# A minibinder against a Mesorhizobium DUF1330 protein

The binder covers a mostly helical patch on a DUF1330 domain-containing protein from Mesorhizobium, where polar and nonpolar side chains lie side by side and the helical stretch leads into a strand. The binder itself is a helical miniprotein of 93 residues.

Target sequence: MSKKGYWMVMLTVTDPEGYQRYRDAIGDAVSSFGGRYLVRGGQVTNPEGSEFDRQVVVEFDSYETALSCYRSPAYQTALQNRLAASTGHFAIVEGA

Starting binder: SKDYFADPEFKKLLDKLLDVVTDAASKMPDPKDILSFLEAVENFGSFKNLTKQQVIRILKSLIMFAEYLEIDSKEVAEELIKILKEMIDVVNQ

The predicted pose of the binder on its target:
Amino acid sequence: MSKKGYWMVMLTVTDPEGYQRYRDAIGDAVSSFGGRYLVRGGQVTNPEGSEFDRQVVVEFDSYETALSCYRSPAYQTALQNRLAASTGHFAIVEGA
Amino acid sequence: SKDYFADPEFKKLLDKLLDVVTDAASKMPDPKDILSFLEAVENFGSFKNLTKQQVIRILKSLIMFAEYLEIDSKEVAEELIKILKEMIDVVNQ
Repeated sequence: MSKKGYWMVMLTVTDPEGYQRYRDAIGDAVSSFGGRYLVRGGQVTNPEGSEFDRQVVVEFDSYETALSCYRSPAYQTALQNRLAASTGHFAIVEGA
Repeated sequence: SKDYFADPEFKKLLDKLLDVVTDAASKMPDPKDILSFLEAVENFGSFKNLTKQQVIRILKSLIMFAEYLEIDSKEVAEELIKILKEMIDVVNQ
């Protein structure tokens, strides 16, 4: 009926302790916006040469909800730990 | 790799950013969100060994956070965004 929203992430952790601080801090924010992890660092094969070894997909009820979670003060405060502890790409995408 | 926090021009802008945030927080009836922004800026200043790309990504995320603060004060948010953009310009010199 309504299209879902997604966080789509491909990254490499460069500072495991910093990344863990991010993970510890965002759980309540993601949960409070109804985010559901569909992929969370599972086994990966990169057949076209990507070096990113951790993928995350979070599903939200809508694109706007996914965007609002990302923009929330709680997420934004914690986000700096991820940006300082990893390299990669983060996209907010509307589903089909 | 360059320590952008030791760059005098960058440090001056960071100090200006902190001053604007602190002043705004003292004047707001509900300073929760601006204080969260202050915490984010302080955390940014504490990181070591950031690459140029990481610094720019963090500054861009702070711009998005500052845009959220338009709810509390458009004038404050616009001033914060201006300073953050100047900081990106310094990094890209």

At the start, binder helix 2 lies against target Thr77 and Gln80, and the following loop reaches target Ala84. Helix 3 spans the patch from target Leu83 to Tyr70.

All structures and binding outcomes here are predictions, with no experimental measurements behind them. Each mutant is built on the best design so far, called the template, which changes only when a mutant beats it.

## Helices 2 and 3 across the patch

Here S36N, R57Y and I58T are examined together. Predicted binding is greatly diminished. In the template, binder Ile58 rests on target Gln80 and Leu83, Arg57 lies against that same leucine near the like-charged target Arg82, and Ser36 only grazes the surface. The mutant has no reliable placement, so the cause is unresolved.

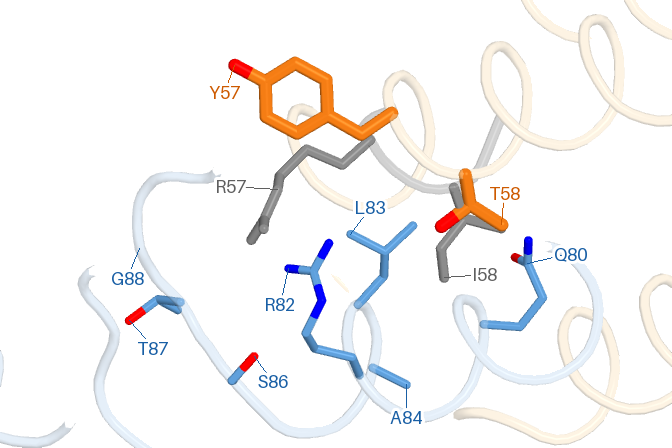
R57Y and I58T near target Gln80, Arg82 and Leu83, with old side chains gray, new ones orange and target residues blue. Here and below, any dashes link polar atoms that lie close in one sampled model; the discussion ignores those that don't recur across predictions.

Against the target, the S36Y, A40N, M64E mutant is predicted to perform far worse than the template. No credible complex emerges. Binder Met64 ordinarily covers target Tyr70 and Arg71, and a carboxylate may suit that packing poorly, though crowding at binder positions 36 and 40 is also plausible.

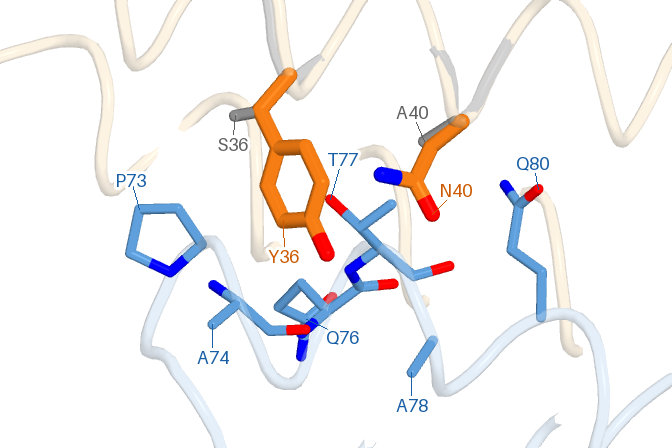
S36Y and A40N, laid onto the earlier design's pose, beside target Pro73, Thr77 and Gln80.

The Q54D mutant is predicted to bind less avidly than the template. Binder Gln54 hydrogen-bonds to the backbone of target Leu83 and Ala84, whereas Asp54 merely brushes the leucine. Aspartate is shorter and has no side-chain donor for backbone carbonyls, which probably explains the loss.

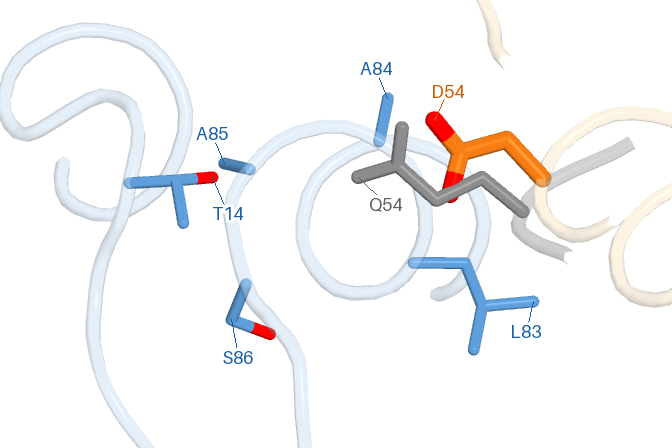
Q54D beside target Leu83, Ala84 and Ser86.

Against the template, D33H, A40E and Q54S are predicted to leave a much poorer binder. Its position on the target is uncertain. Serine is probably too short to reproduce the backbone bonds of binder Gln54, but that effect cannot be separated from the changes near target Pro73 and Gln80.

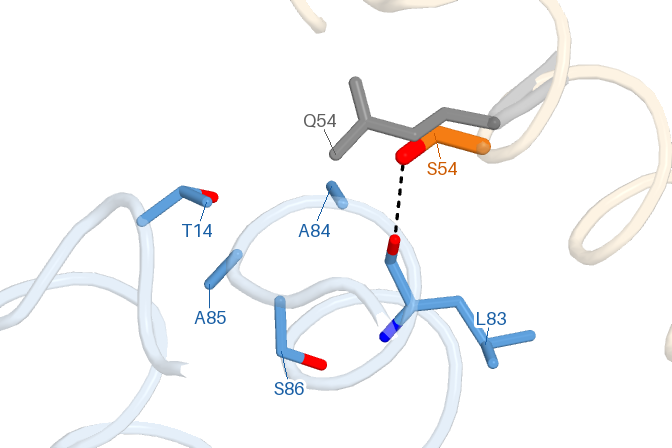
Q54S with target Leu83, Ala84 and Ser86.

In comparison to the template, the binder carrying S36L, V41S and F65H shows a loss of predicted affinity. Binder Leu36 settles onto target Pro73, while His65 keeps the phenylalanine's contact with target Gln76 but leaves the proline. Binder position 41 gives up a faint touch on target Gln80. Some new packing appears elsewhere, so the contacts do not clearly explain the decline.

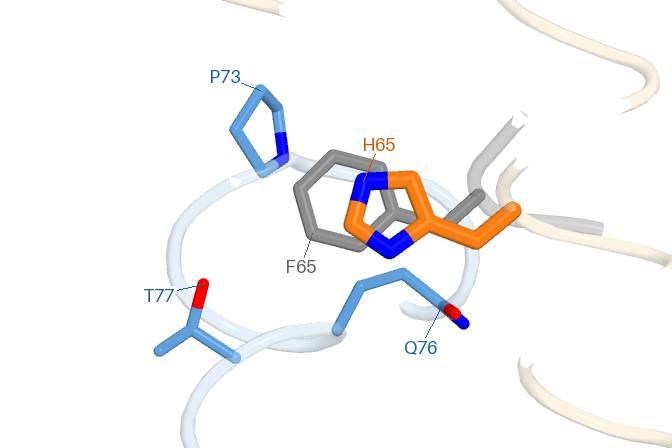
F65H near target Pro73, Gln76 and Thr77.

Here Q54Y, F65Y and Y68D are examined. Modelled binding is sharply diminished, and no dependable pose is found. The binder gives up both the Gln54 amide and the Tyr68 ring that lies on target Pro73, which may loosen both ends of helix 3.

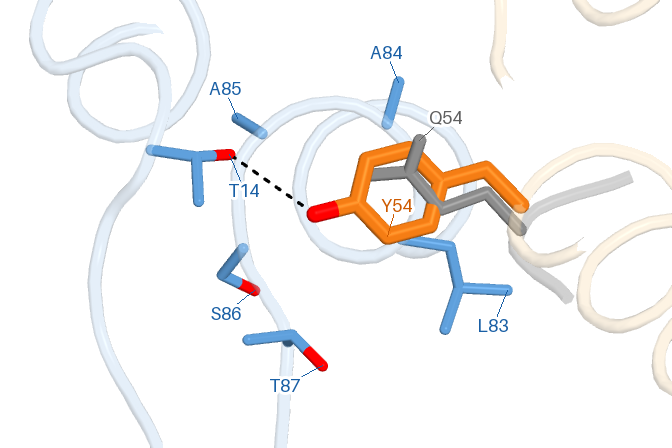
Q54Y near target Thr14, Leu83 and Ala84.

## Around target Thr77, Gln80 and Arg71

Against the target, the N43I mutant is predicted to perform better than the template. Binder Asn43 hardly reaches target Thr77 and Gln80, but Ile43 packs against both. A branched hydrocarbon probably suits the threonine methyl and glutamine methylenes, since even polar residues offer nonpolar surface. Nearby, binder Ser36 gains a backbone hydrogen bond with target Thr77, and binder Ala40 and Phe47 gain packing on target Gln80 and Asn81, respectively. N43I is carried forward.

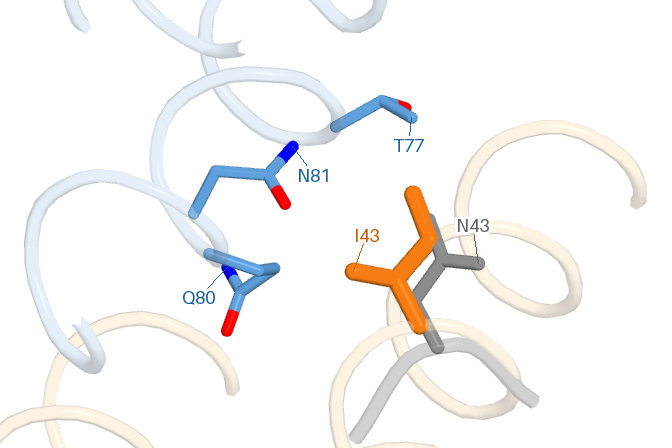
N43I beside target Thr77, Gln80 and Asn81.

The D33Q, E39A, I71P mutant is expected to bind less avidly than the template. Trimming binder Glu39 removes most of its contact with target Thr77, and binder Phe47 leaves target Asn81. Binder position 33 stays marginal. Binder Pro71 makes no lasting contact, but proline lacks a backbone NH and could disturb helix 3.

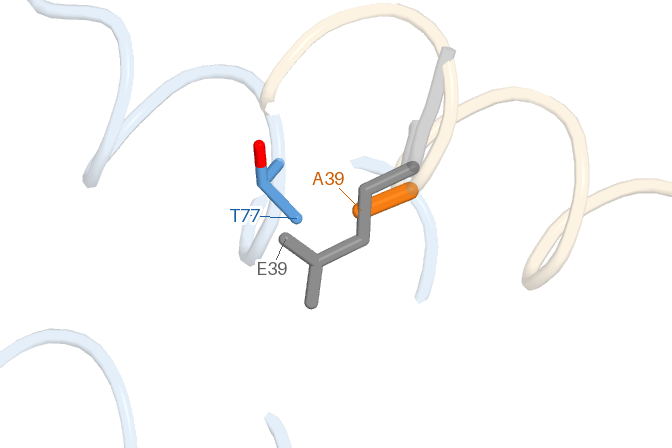
E39A next to target Thr77.

Against the template, L14Y, Y68M and M87L are predicted to make a better binder. Binder Met68 lies on target Arg71, as Tyr68 does in the template, and binder positions 14 and 87 remain off the interface. Binder Ala40 picks up target Thr77, while Phe47 loses target Asn81. These small shifts do not explain the gain. All three replacements are kept.

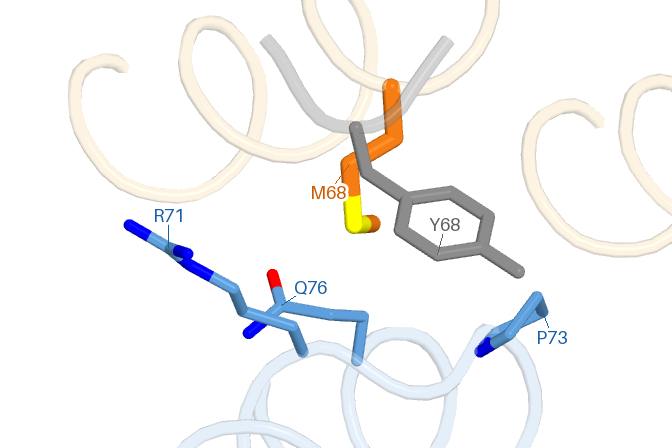
Y68M near target Arg71, Pro73 and Gln76.

In comparison to the template, the binder carrying K2R, L35P and F47Q shows a gain in predicted affinity. Of these, only binder Gln47 meets the target, keeping the phenylalanine's contact with target Ala84 but not Gln80. Binder Asp33 and Ile43 gain target Pro73 and Asn81, respectively, while binder Ala40, Gln54 and Arg57 each shed some packing. The helices may be seated a little differently, though no single replacement can be credited. This mutant becomes the template.

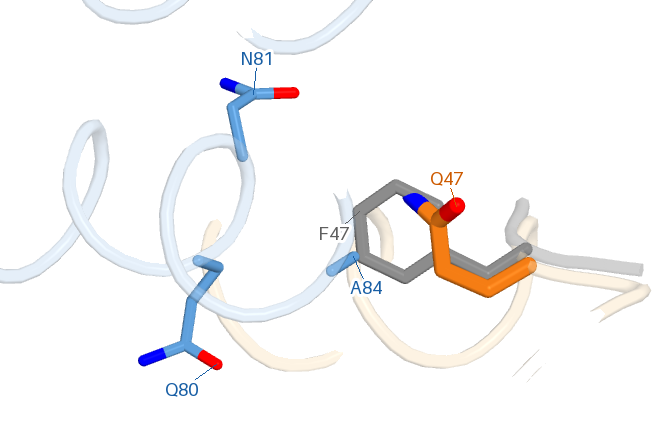
F47Q beside target Gln80, Asn81 and Ala84.

Here E39A, K60Q and M64F are examined. Computed binding is enhanced. Binder Phe64 covers target Tyr70 and Arg71, where the template's methionine reaches only the tyrosine, and a flat ring plausibly fits both side chains. Binder Ala39 again draws back from target Thr77, and Gln60 has no regular partner. All three are carried forward, so E39A, part of an earlier losing set, is tolerable in this company.

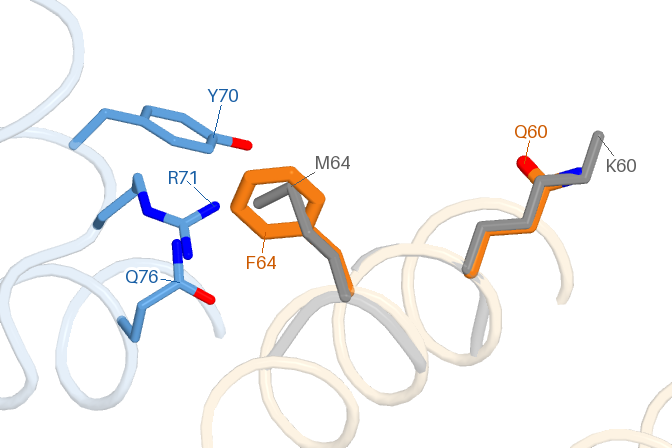
M64F and K60Q with target Tyr70, Arg71 and Gln76.

## The strand and the centre of the patch

Against the target, the F44Y, Q54I, R57K mutant is expected to perform worse than the template. Binder Gln54 now bonds to the backbone of target Ala84 and Ser86, which an isoleucine side chain cannot do. Binder Lys57 preserves the arginine's bond to the target Gly88 backbone, while Tyr44 and Ala40 lose touch with target Gln80. Given Q54D, the missing amide is a likely contributor.

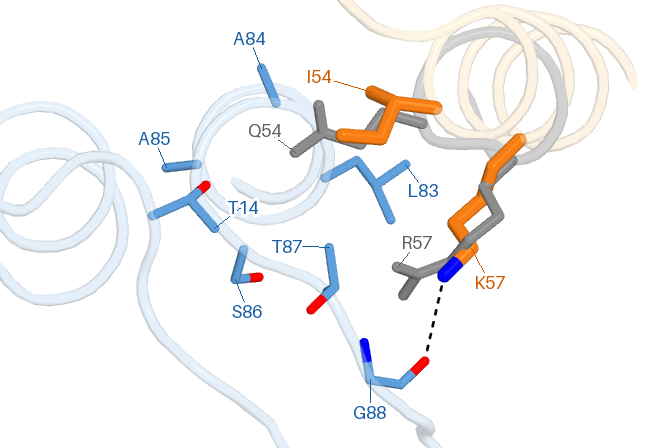
Q54I and R57K near target Leu83, Ala84, Ser86 and Gly88.

The A40L, I43F, L62W mutant is predicted to bind far less avidly than the template. All three original binder residues press against target Gln80, and every replacement is larger. Overcrowding is a reasonable guess, but there is no trustworthy pose to check it against.

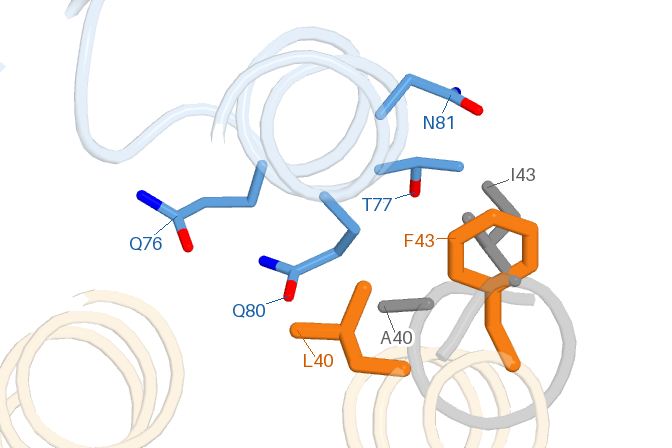
I43F and A40L around target Thr77, Gln80 and Asn81.

Against the template, S36T, Q47I and F65Y are predicted to leave a much poorer binder. Binder Thr36 stays on target Pro73 but lacks the backbone hydrogen bond with target Thr77. Binder Ile47 and Tyr65 retain target Ala84 and Gln76, respectively. Binder Ser61 loses its bond to target Gln80, and binder Asp33 and Ile43 lose packing. New bonds to target Thr14 and Ser86 apparently fail to offset a looser centre.

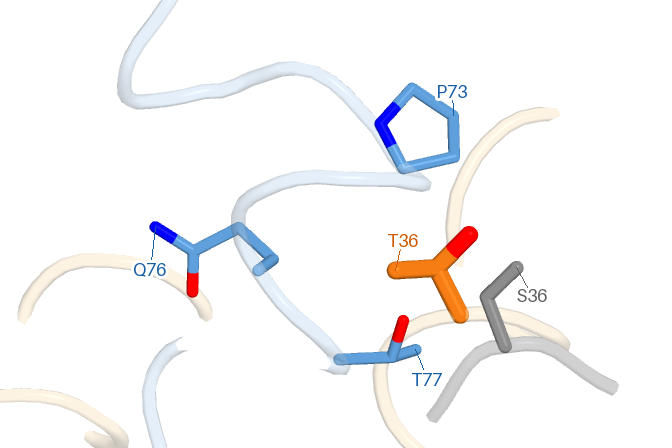
S36T beside target Pro73, Gln76 and Thr77.

## The edge at target Tyr70

In comparison to the template, the binder carrying F64W, F65Y and M68F shows a loss of computed affinity. Binder Trp64 extends to target Leu67, and Tyr65 stays on target Gln76, but Phe68 lets go of that glutamine. Binder Asp33 and Ile43 again lose packing. The bulkier rings may displace the binder, though F65Y, shared with the previous mutant, is also a suspect.

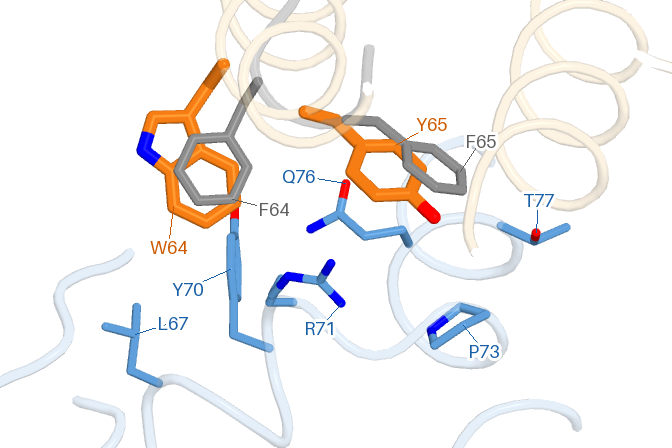
F64W and F65Y near target Leu67, Tyr70, Arg71 and Gln76.

Here A39V, L50F and F64N are examined. Predicted binding is greatly diminished. Binder Val39 packs against target Thr77, and Phe50 keeps the leucine's place on target Ala84, but Asn64 abandons target Tyr70 and Arg71. Losing that ring probably matters, although binder Ala40 also leaves target Gln80 and Gln54 loses its bond to target Ser86.

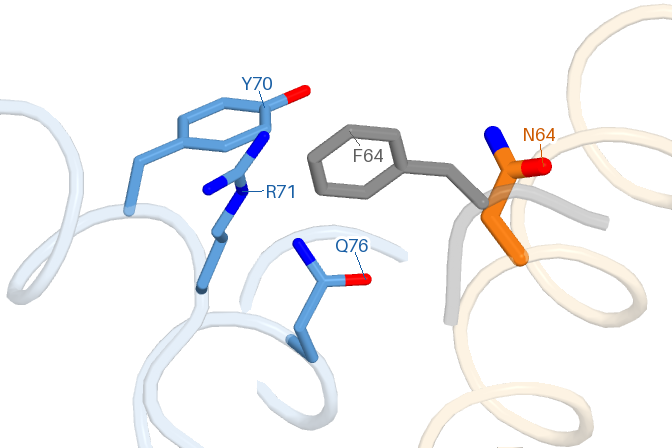
F64N with target Tyr70, Arg71 and Gln76.

## The whole interface

The best design carries K2R, L14Y, L35P, E39A, N43I, F47Q, K60Q, M64F, Y68M and M87L. It is predicted to bind far better than the start, and its interface is modelled with confidence.

Final binder: SRDYFADPEFKKLYDKLLDVVTDAASKMPDPKDIPSFLAAVEIFGSQKNLTKQQVIRILQSLIFFAEMLEIDSKEVAEELIKILKELIDVVNQ

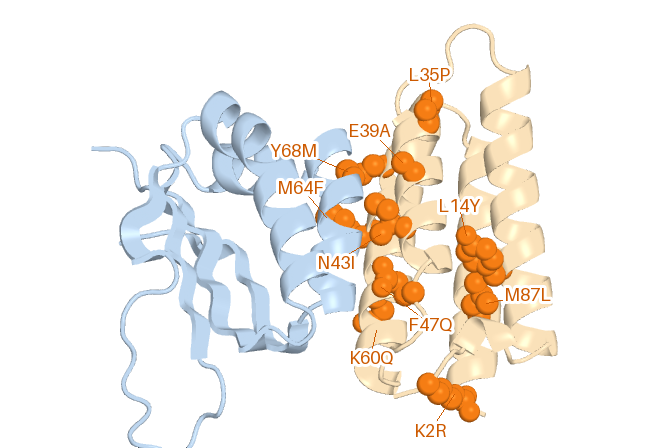
The final complex, with the target pale blue, the binder pale orange and side chains that differ from the start as orange spheres.

The predictions favor a branched nonpolar residue, isoleucine, at binder position 43 against target Thr77, Gln80 and Asn81, and a glutamine at 54 to hydrogen-bond with the target backbone. Only these preferences rest on single replacements.

More tentatively, they favor binder Phe64 over target Tyr70 and Arg71, with nonpolar Phe65 and Met68 on target Gln76. Small binder residues, Ser36 and Ala40, suit the helix 2 face, while Ser61 and Leu62 meet target Gln80, and binder Gln47, Leu50 and Ile58 surround target Ala84. The changes to avoid, on these predictions, are removing the amide at binder position 54, putting a polar or acidic residue at 64, and adding bulk around target Gln80. Every mutant that replaces binder Phe65 also fares worse, though always alongside other changes.